# Mutating a nanobody against a RelE/ParE family toxin

The target was a bacterial type II toxin-antitoxin system RelE/ParE family toxin.

Target sequence: MNHHILFTPQALEDLAQLDTPVAKRIIEKIQWLAEHLDQIQPETLTGAFANLYKLRVGHWRILYTIDAAQSQLTIHVIAHRRNVYKT

Starting nanobody, numbered sequentially along the chain: QVQLQESGGGLVQAGGSLRLSCAASGSISGMFQMTWYRQAPGKQREWVATMDSYGGLLYASSVEGRFTLSRDNAKNTVYLQMNSLKPEDTAVYYCNLLDKRGFYWGQGTQVTVSS

Predicted starting complex, target first:
Amino acid sequence: MNHHILFTPQALEDLAQLDTPVAKRIIEKIQWLAEHLDQIQPETLTGAFANLYKLRVGHWRILYTIDAAQSQLTIHVIAHRRNVYKT
Amino acid sequence: QVQLQESGGGLVQAGGSLRLSCAASGSISGMFQMTWYRQAPGKQREWVATMDSYGGLLYASSVEGRFTLSRDNAKNTVYLQMNSLKPEDTAVYYCNLLDKRGFYWGQGTQVTVSS
Repeated sequence: MNHHILFTPQALEDLAQLDTPVAKRIIEKIQWLAEHLDQIQPETLTGAFANLYKLRVGHWRILYTIDAAQSQLTIHVIAHRRNVYKT
Repeated sequence: QVQLQESGGGLVQAGGSLRLSCAASGSISGMFQMTWYRQAPGKQREWVATMDSYGGLLYASSVEGRFTLSRDNAKNTVYLQMNSLKPEDTAVYYCNLLDKRGFYWGQGTQVTVSS
């Protein structure tokens, strides 16, 4: 099942602050996630809301939600790993 | 390269309506997101509304219920229908596209709402 991708205003700002090669790798992995979501077990954010998941791309973490009824993947935050759990 | 052209701005009295257009020329990837931003004099640019390539939508709370996004895929054009305009909606409105290659910006179109 292929999910369509929506970036929130925060996620758009997060992407705009990244170096172009890093942003491109993250976008490519998000596209891969949307295409393969039915083949993986999404990782929930520890101590976070039950419906919030994370995707790892190098040192970066992408926080997202899934709306199965609309086949939509919503990207909320793109942050360095140190800012996701302990900051 | 993608080029974006906004149009449809102008002067309108409070309570009135305008429809902005953002036309994209060039090749767009299958994944993209079109976003309207606005910037009033002396203020930072703020996001207004966004649409993904499949029609997923988000609106800023200040415009929800008054502004509506739509798209004409045949023309590669996104529209922002602005109803019940208020003086605080006065700004330059910018169209933005995100796709696999990065961000693209239009030049902006002025919207002025008189009381």

All structures and binding effects here were computed, not measured.

## 1. F32I

We began in the nanobody's CDR1 with F32I, replacing a phenylalanine that had no steady contact with the toxin. Predicted binding was improved, and this mutant became the current lead. I32 packed against target I5, F7 and Q31, so the compact, branched side chain probably fitted a largely hydrophobic patch that the ring had not used.

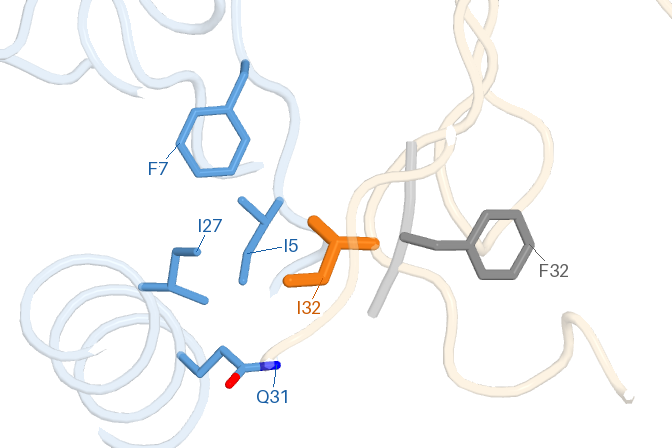
F32I beside target I5, F7, I27 and Q31, with the old side chain in gray, the new one in orange and target residues in blue. Here and below, any dashes link polar atoms that lie close in one sampled model; the text goes by what most predictions agree on, which may be fewer bonds.

## 2. Y54R

Y54R, in CDR2, replaced a tyrosine that rested on target H4. Predicted affinity decreased. The arginine still lay against H4, and it hydrogen-bonded to target H4, Q72 and the backbone of Q70. Those bonds may not have repaid the cost of ordering a long, charged side chain and displacing its water.

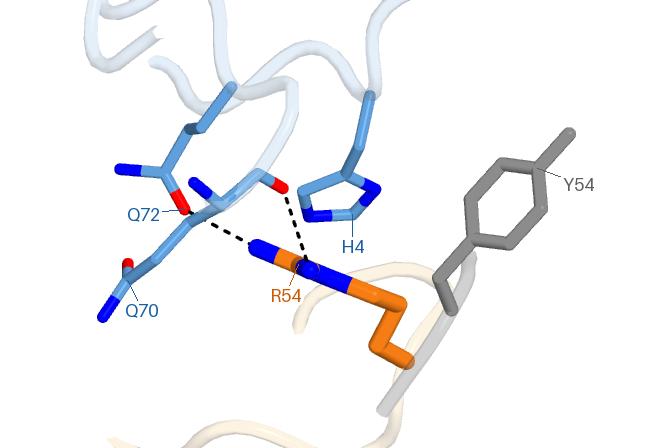
Y54R with target H4, Q70 and Q72.

## 3. T35H+Y54Q

T35H+Y54Q changed a CDR1 threonine that grazed target L12, along with the tyrosine on target H4. Predicted binding was much weaker. H35 pressed against L12, and Q54 stayed on H4. A bulky, polar histidine might have sat poorly beside leucine, but we could not separate the two mutations.

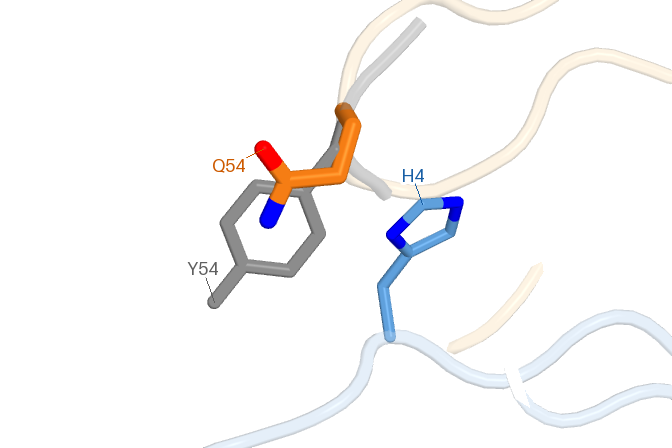
Y54Q next to target H4.

## 4. Q33W

Next came Q33W in CDR1. The glutamine lay against target L6 and F7 and hydrogen-bonded to the F7 backbone. The mutation was predicted to diminish binding sharply. No reliable pose emerged, though a plausible explanation was that tryptophan was too large to reproduce that backbone bond.

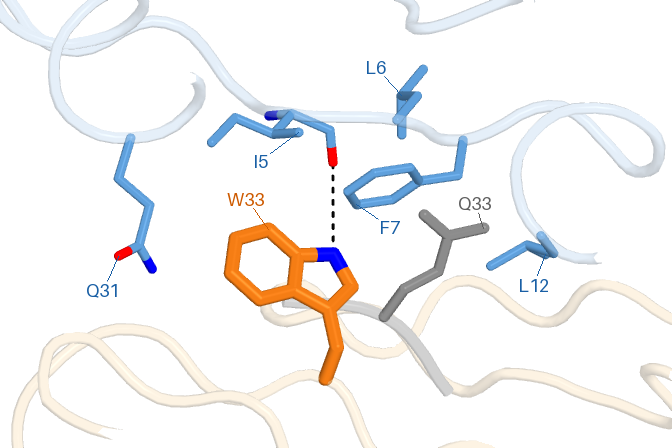
Q33W among target I5, L6, F7, L12 and Q31.

## 5. Y54M

With Y54M, we returned to the tyrosine on target H4. This mutant underperformed the current lead in silico. Methionine kept the H4 contact, while nanobody T35 and L98 gained contacts with target L12 and I27, respectively. The contacts offered no clear reason for the decline.

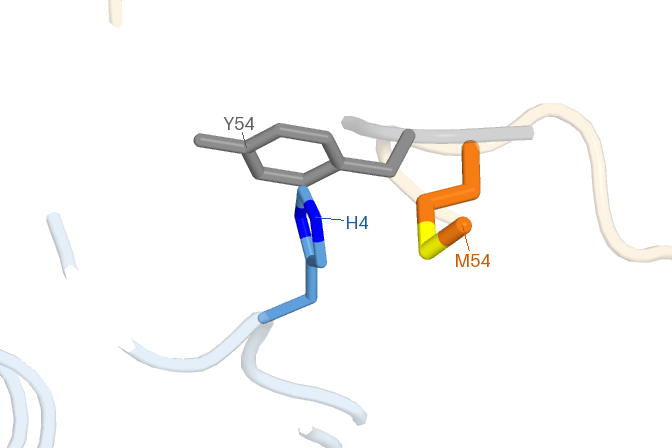
Y54M alongside target H4.

## 6. Q33R+Y54F

Q33R+Y54F altered both the glutamine bonded to the target's F7 backbone and the tyrosine against its H4. Predicted affinity fell steeply, and the complex could not be modelled with confidence. Given the tryptophan result, losing Q33 was a reasonable suspect, although this pair could not establish that.

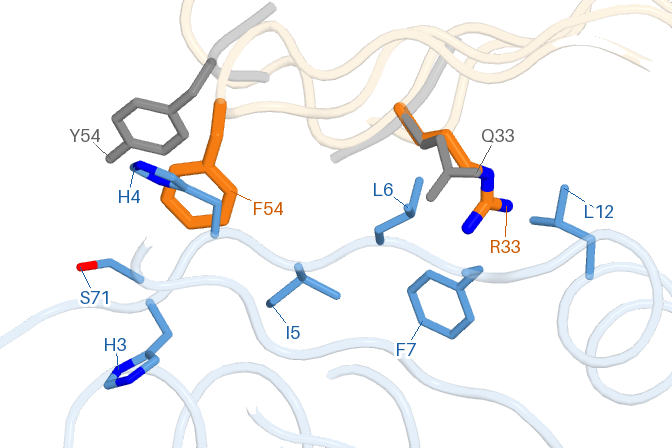
Q33R+Y54F laid onto the earlier design's pose, with target H3, H4, I5, L6, F7, L12 and S71.

## 7. I32N

I32N replaced the isoleucine nestled against target I5, F7 and Q31. Predicted binding was greatly reduced, with no dependable pose. Asparagine is close to isoleucine in size but polar, which suggested that this patch needed a nonpolar partner.

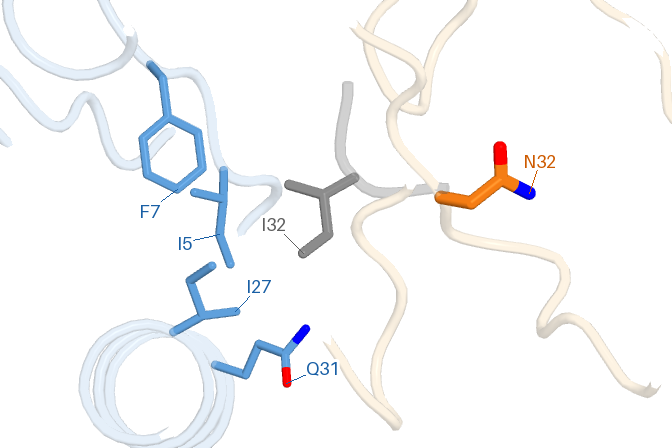
I32N with target I5, F7, I27 and Q31.

## 8. D99F

We moved to CDR3 for D99F, where the aspartate only brushed target I27. Predicted binding was far weaker, and the binder's placement was uncertain. So faint a contact did not explain the drop. Perhaps the aspartate supported the loop's shape, or the new ring disturbed it.

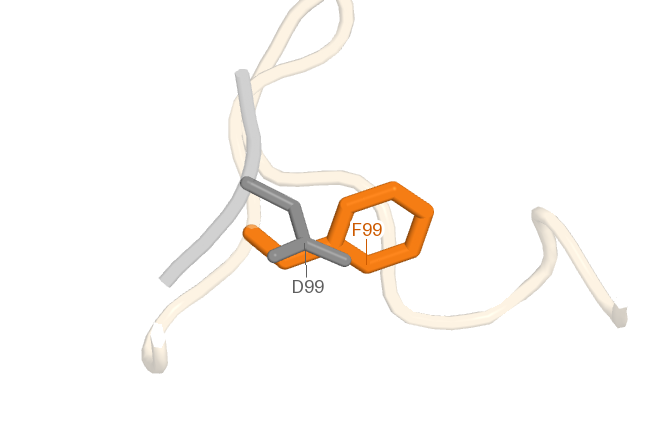
D99F, with no target residue close enough to be drawn.

## 9. D52Q

D52Q changed a CDR2 aspartate lying just within reach of target H4, I5, L6 and Q72. It was predicted to diminish binding substantially, even though the glutamine packed on L6. The short, acidic side chain may have been a better match for the nearby target histidine.

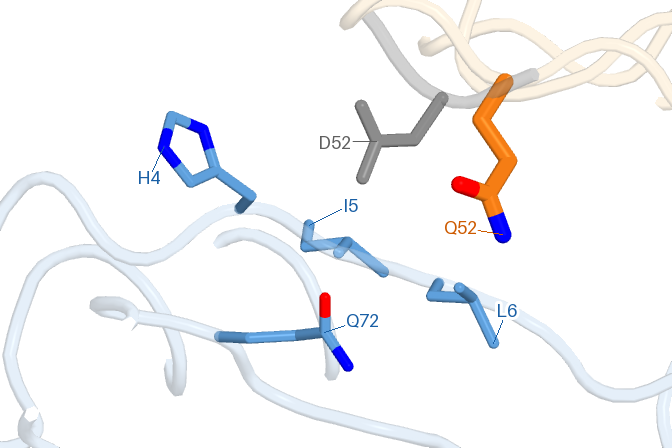
D52Q near target H4, I5, L6 and Q72.

## 10. G102S+F103L

G102S+F103L changed neighbors in CDR3. The glycine skimmed target I27, and the phenylalanine covered target L12, L15 and A16. Predicted affinity decreased.

S102 reached target K24, while L103 kept L15 and A16 but let go of L12. Nanobody T35 and Y37 picked up L12, and Y37 hydrogen-bonded to the target's P9 backbone. However, nanobody I32 lost target F7, and L98 lost target L15. The interface seemed to have shifted at the expense of hydrophobic packing, and either mutation could have been responsible.

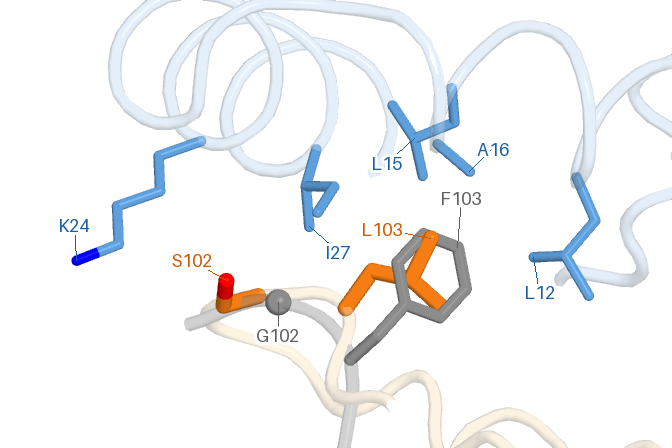
G102S+F103L with target L12, L15, A16, K24 and I27.

## 11. Y54F+R101M

Y54F+R101M removed the hydroxyl from the tyrosine on target H4 and replaced a CDR3 arginine that grazed target K24. The pair underperformed the current lead in silico. Both new residues kept much the same contacts, while nanobody L98 and K100 gained target I27 and Q31, respectively. None of this accounted for the result.

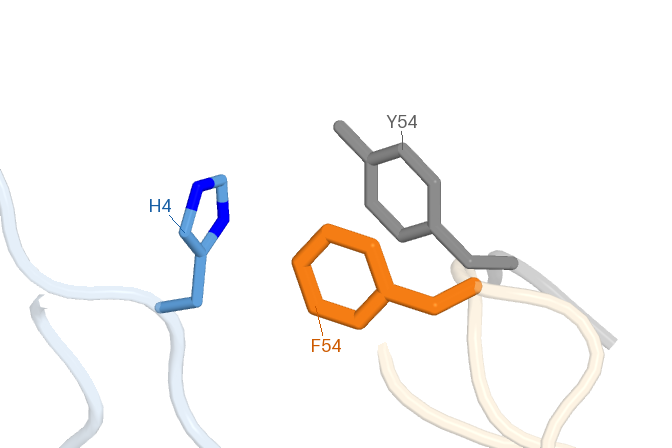
Y54F by target H4, with the old binder laid onto the new pose.

## 12. K100G+F103L

In K100G+F103L, the CDR3 lysine had made only glancing contact with target K24, I27 and Q31, whereas the phenylalanine had spanned target L12, L15 and A16. Predicted binding was reduced. G100 remained marginal, and L103 again lost L12, which nanobody T35 and L98 took up. Suspicion fell on the smaller side chain at 103, though it had yet to be tested alone.

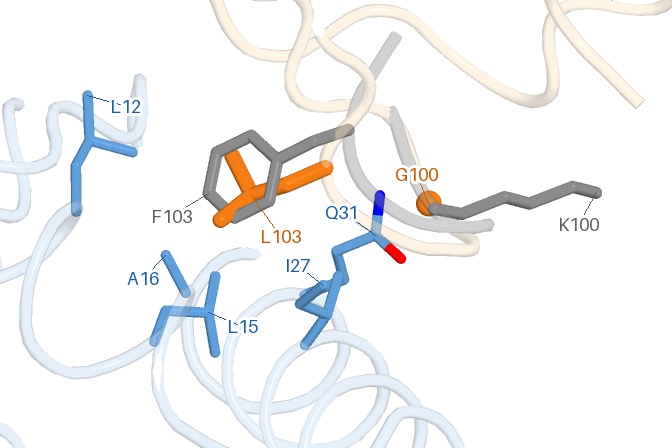
K100G+F103L with target L12, L15, A16, I27 and Q31.

## 13. R101N+F103L

R101N+F103L changed the arginine at the edge of target K24 and the ring over target L12, L15 and A16. Predicted binding was weaker. N101 hydrogen-bonded to K24, but L103 once more held only L15 and A16. Any benefit from the bond may have been outweighed by poorer packing.

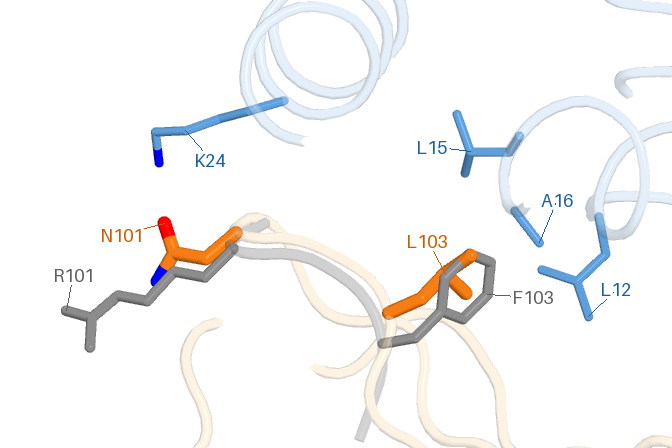
R101N+F103L with target L12, L15, A16 and K24.

## 14. I32M

I32M put another nonpolar residue in place of the isoleucine on target I5, F7 and Q31. Predicted affinity dropped markedly. Methionine kept all those contacts and added target I27, so lost contact was not the explanation. Considering phenylalanine and asparagine too, we inferred that this position favored a side chain both nonpolar and compact.

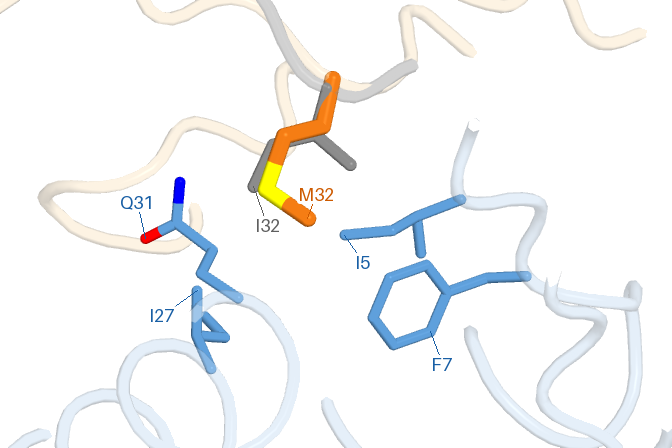
I32M against target I5, F7, I27 and Q31.

## 15. F103L

Here F103L stood alone, replacing the ring across target L12, L15 and A16. Predicted binding was reduced. Leucine held only A16, although nanobody T35, Y37 and L98 closed in on L12. This supported the idea that the broad ring covered the target helix better, and that its loss had contributed to the earlier declines with F103L.

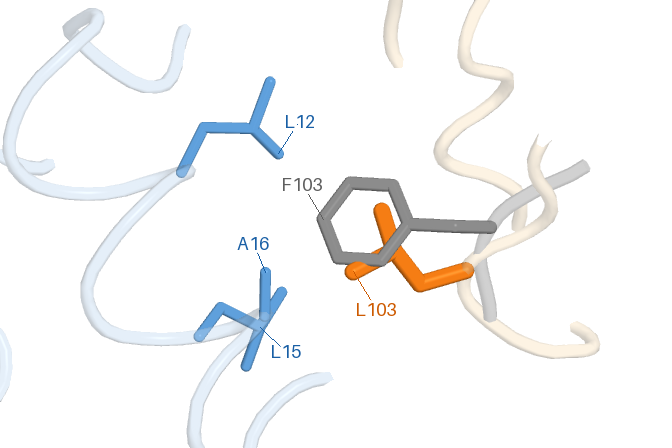
F103L facing target L12, L15 and A16.

## 16. R101N

R101N was also tested alone, replacing the arginine that brushed target K24. It was predicted to boost binding, and this mutant, carrying F32I+R101N, became the current lead. Asparagine only grazed K24 in this model, so new contacts did not explain the gain. Removing a positive charge near the lysine may have helped. Methionine had also removed it, but alongside Y54F, leaving its own effect unknown.

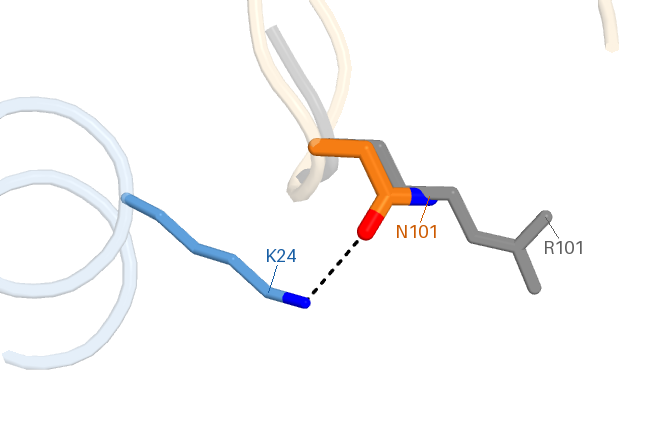
R101N near target K24.

## 17. Y54T+K100G

Y54T+K100G changed the tyrosine on target H4 and the lysine loosely adjoining target K24, I27 and Q31. The pair outperformed the current lead in silico, and both mutations were carried forward. T54 still packed on H4, and G100 remained peripheral. A compact threonine may have suited H4, or losing another positive charge near K24 may have helped. Neither mutation was tested alone, so the credit stayed with the pair.

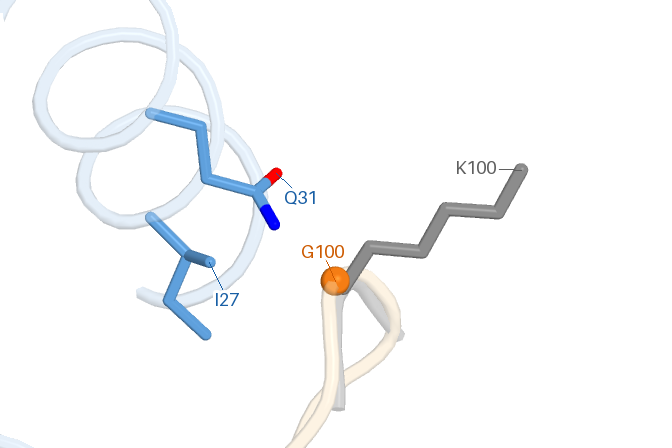
K100G with target I27 and Q31.

## 18. Q33T

Q33T replaced the glutamine that packed on target F7 and hydrogen-bonded to its backbone. Predicted binding was much weaker. Threonine made only faint contact with target F7 and L12, and the bond was gone. Nanobody L58 also lost target L6, while D52 gained it. Threonine was probably too short, and together with tryptophan and arginine it pointed to a need for glutamine's particular reach and bonding geometry.

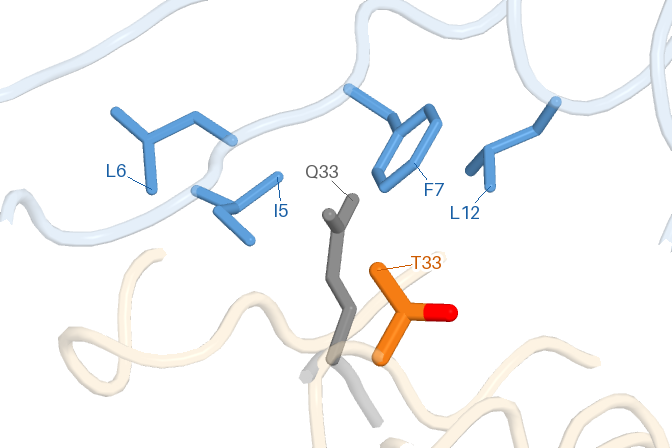
Q33T among target I5, L6, F7 and L12.

## 19. F103H

F103H exchanged the ring on target L12, L15 and A16 for a smaller, polar one. Predicted affinity decreased. Histidine kept L15 and A16 and hydrogen-bonded to the L12 backbone, but no longer packed on L12. As with leucine, reduced nonpolar coverage was the likely cost.

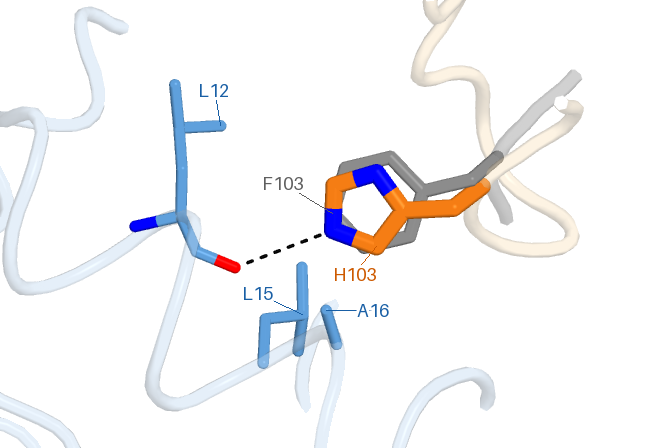
F103H with target L12, L15 and A16.

## What the predictions favored

The best design was mutant 17, carrying F32I+Y54T+K100G+R101N. Its predicted binding was far stronger than the starting nanobody's, and its interface was modelled with confidence.

Final sequence: QVQLQESGGGLVQAGGSLRLSCAASGSISGMIQMTWYRQAPGKQREWVATMDSTGGLLYASSVEGRFTLSRDNAKNTVYLQMNSLKPEDTAVYYCNLLDGNGFYWGQGTQVTVSS

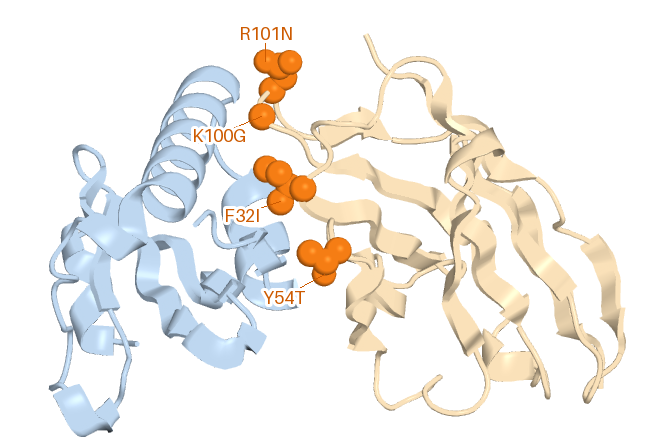
The final complex, with the target in pale blue, the binder in pale orange and side chains that differ from the start as orange spheres.

So what did this target want? At the core, the predictions favored a compact, branched hydrophobe at nanobody position 32 against target I5, F7 and Q31, glutamine at 33 bonding to the target's F7 backbone, and a broad, nonpolar ring at 103 across target L12, L15 and A16. Nanobody W47 on target P9, L58 on target L6, and L98 on target F7 and L15 completed the packing, though none was mutated.

Around the rim, they favored small side chains. In the final model, nanobody D52 hydrogen-bonded to target H4, T54 packed on that same histidine, and N101 hydrogen-bonded to target K24, with glycine next door at 100.

The predictions argued against replacing nanobody Q33, D52 or F103, against a polar or longer residue at 32, and against phenylalanine at 99. They also suggested avoiding positive charge near target K24, and distrusting extra contacts as a sign of progress, since several mutants gained them while predicted binding weakened.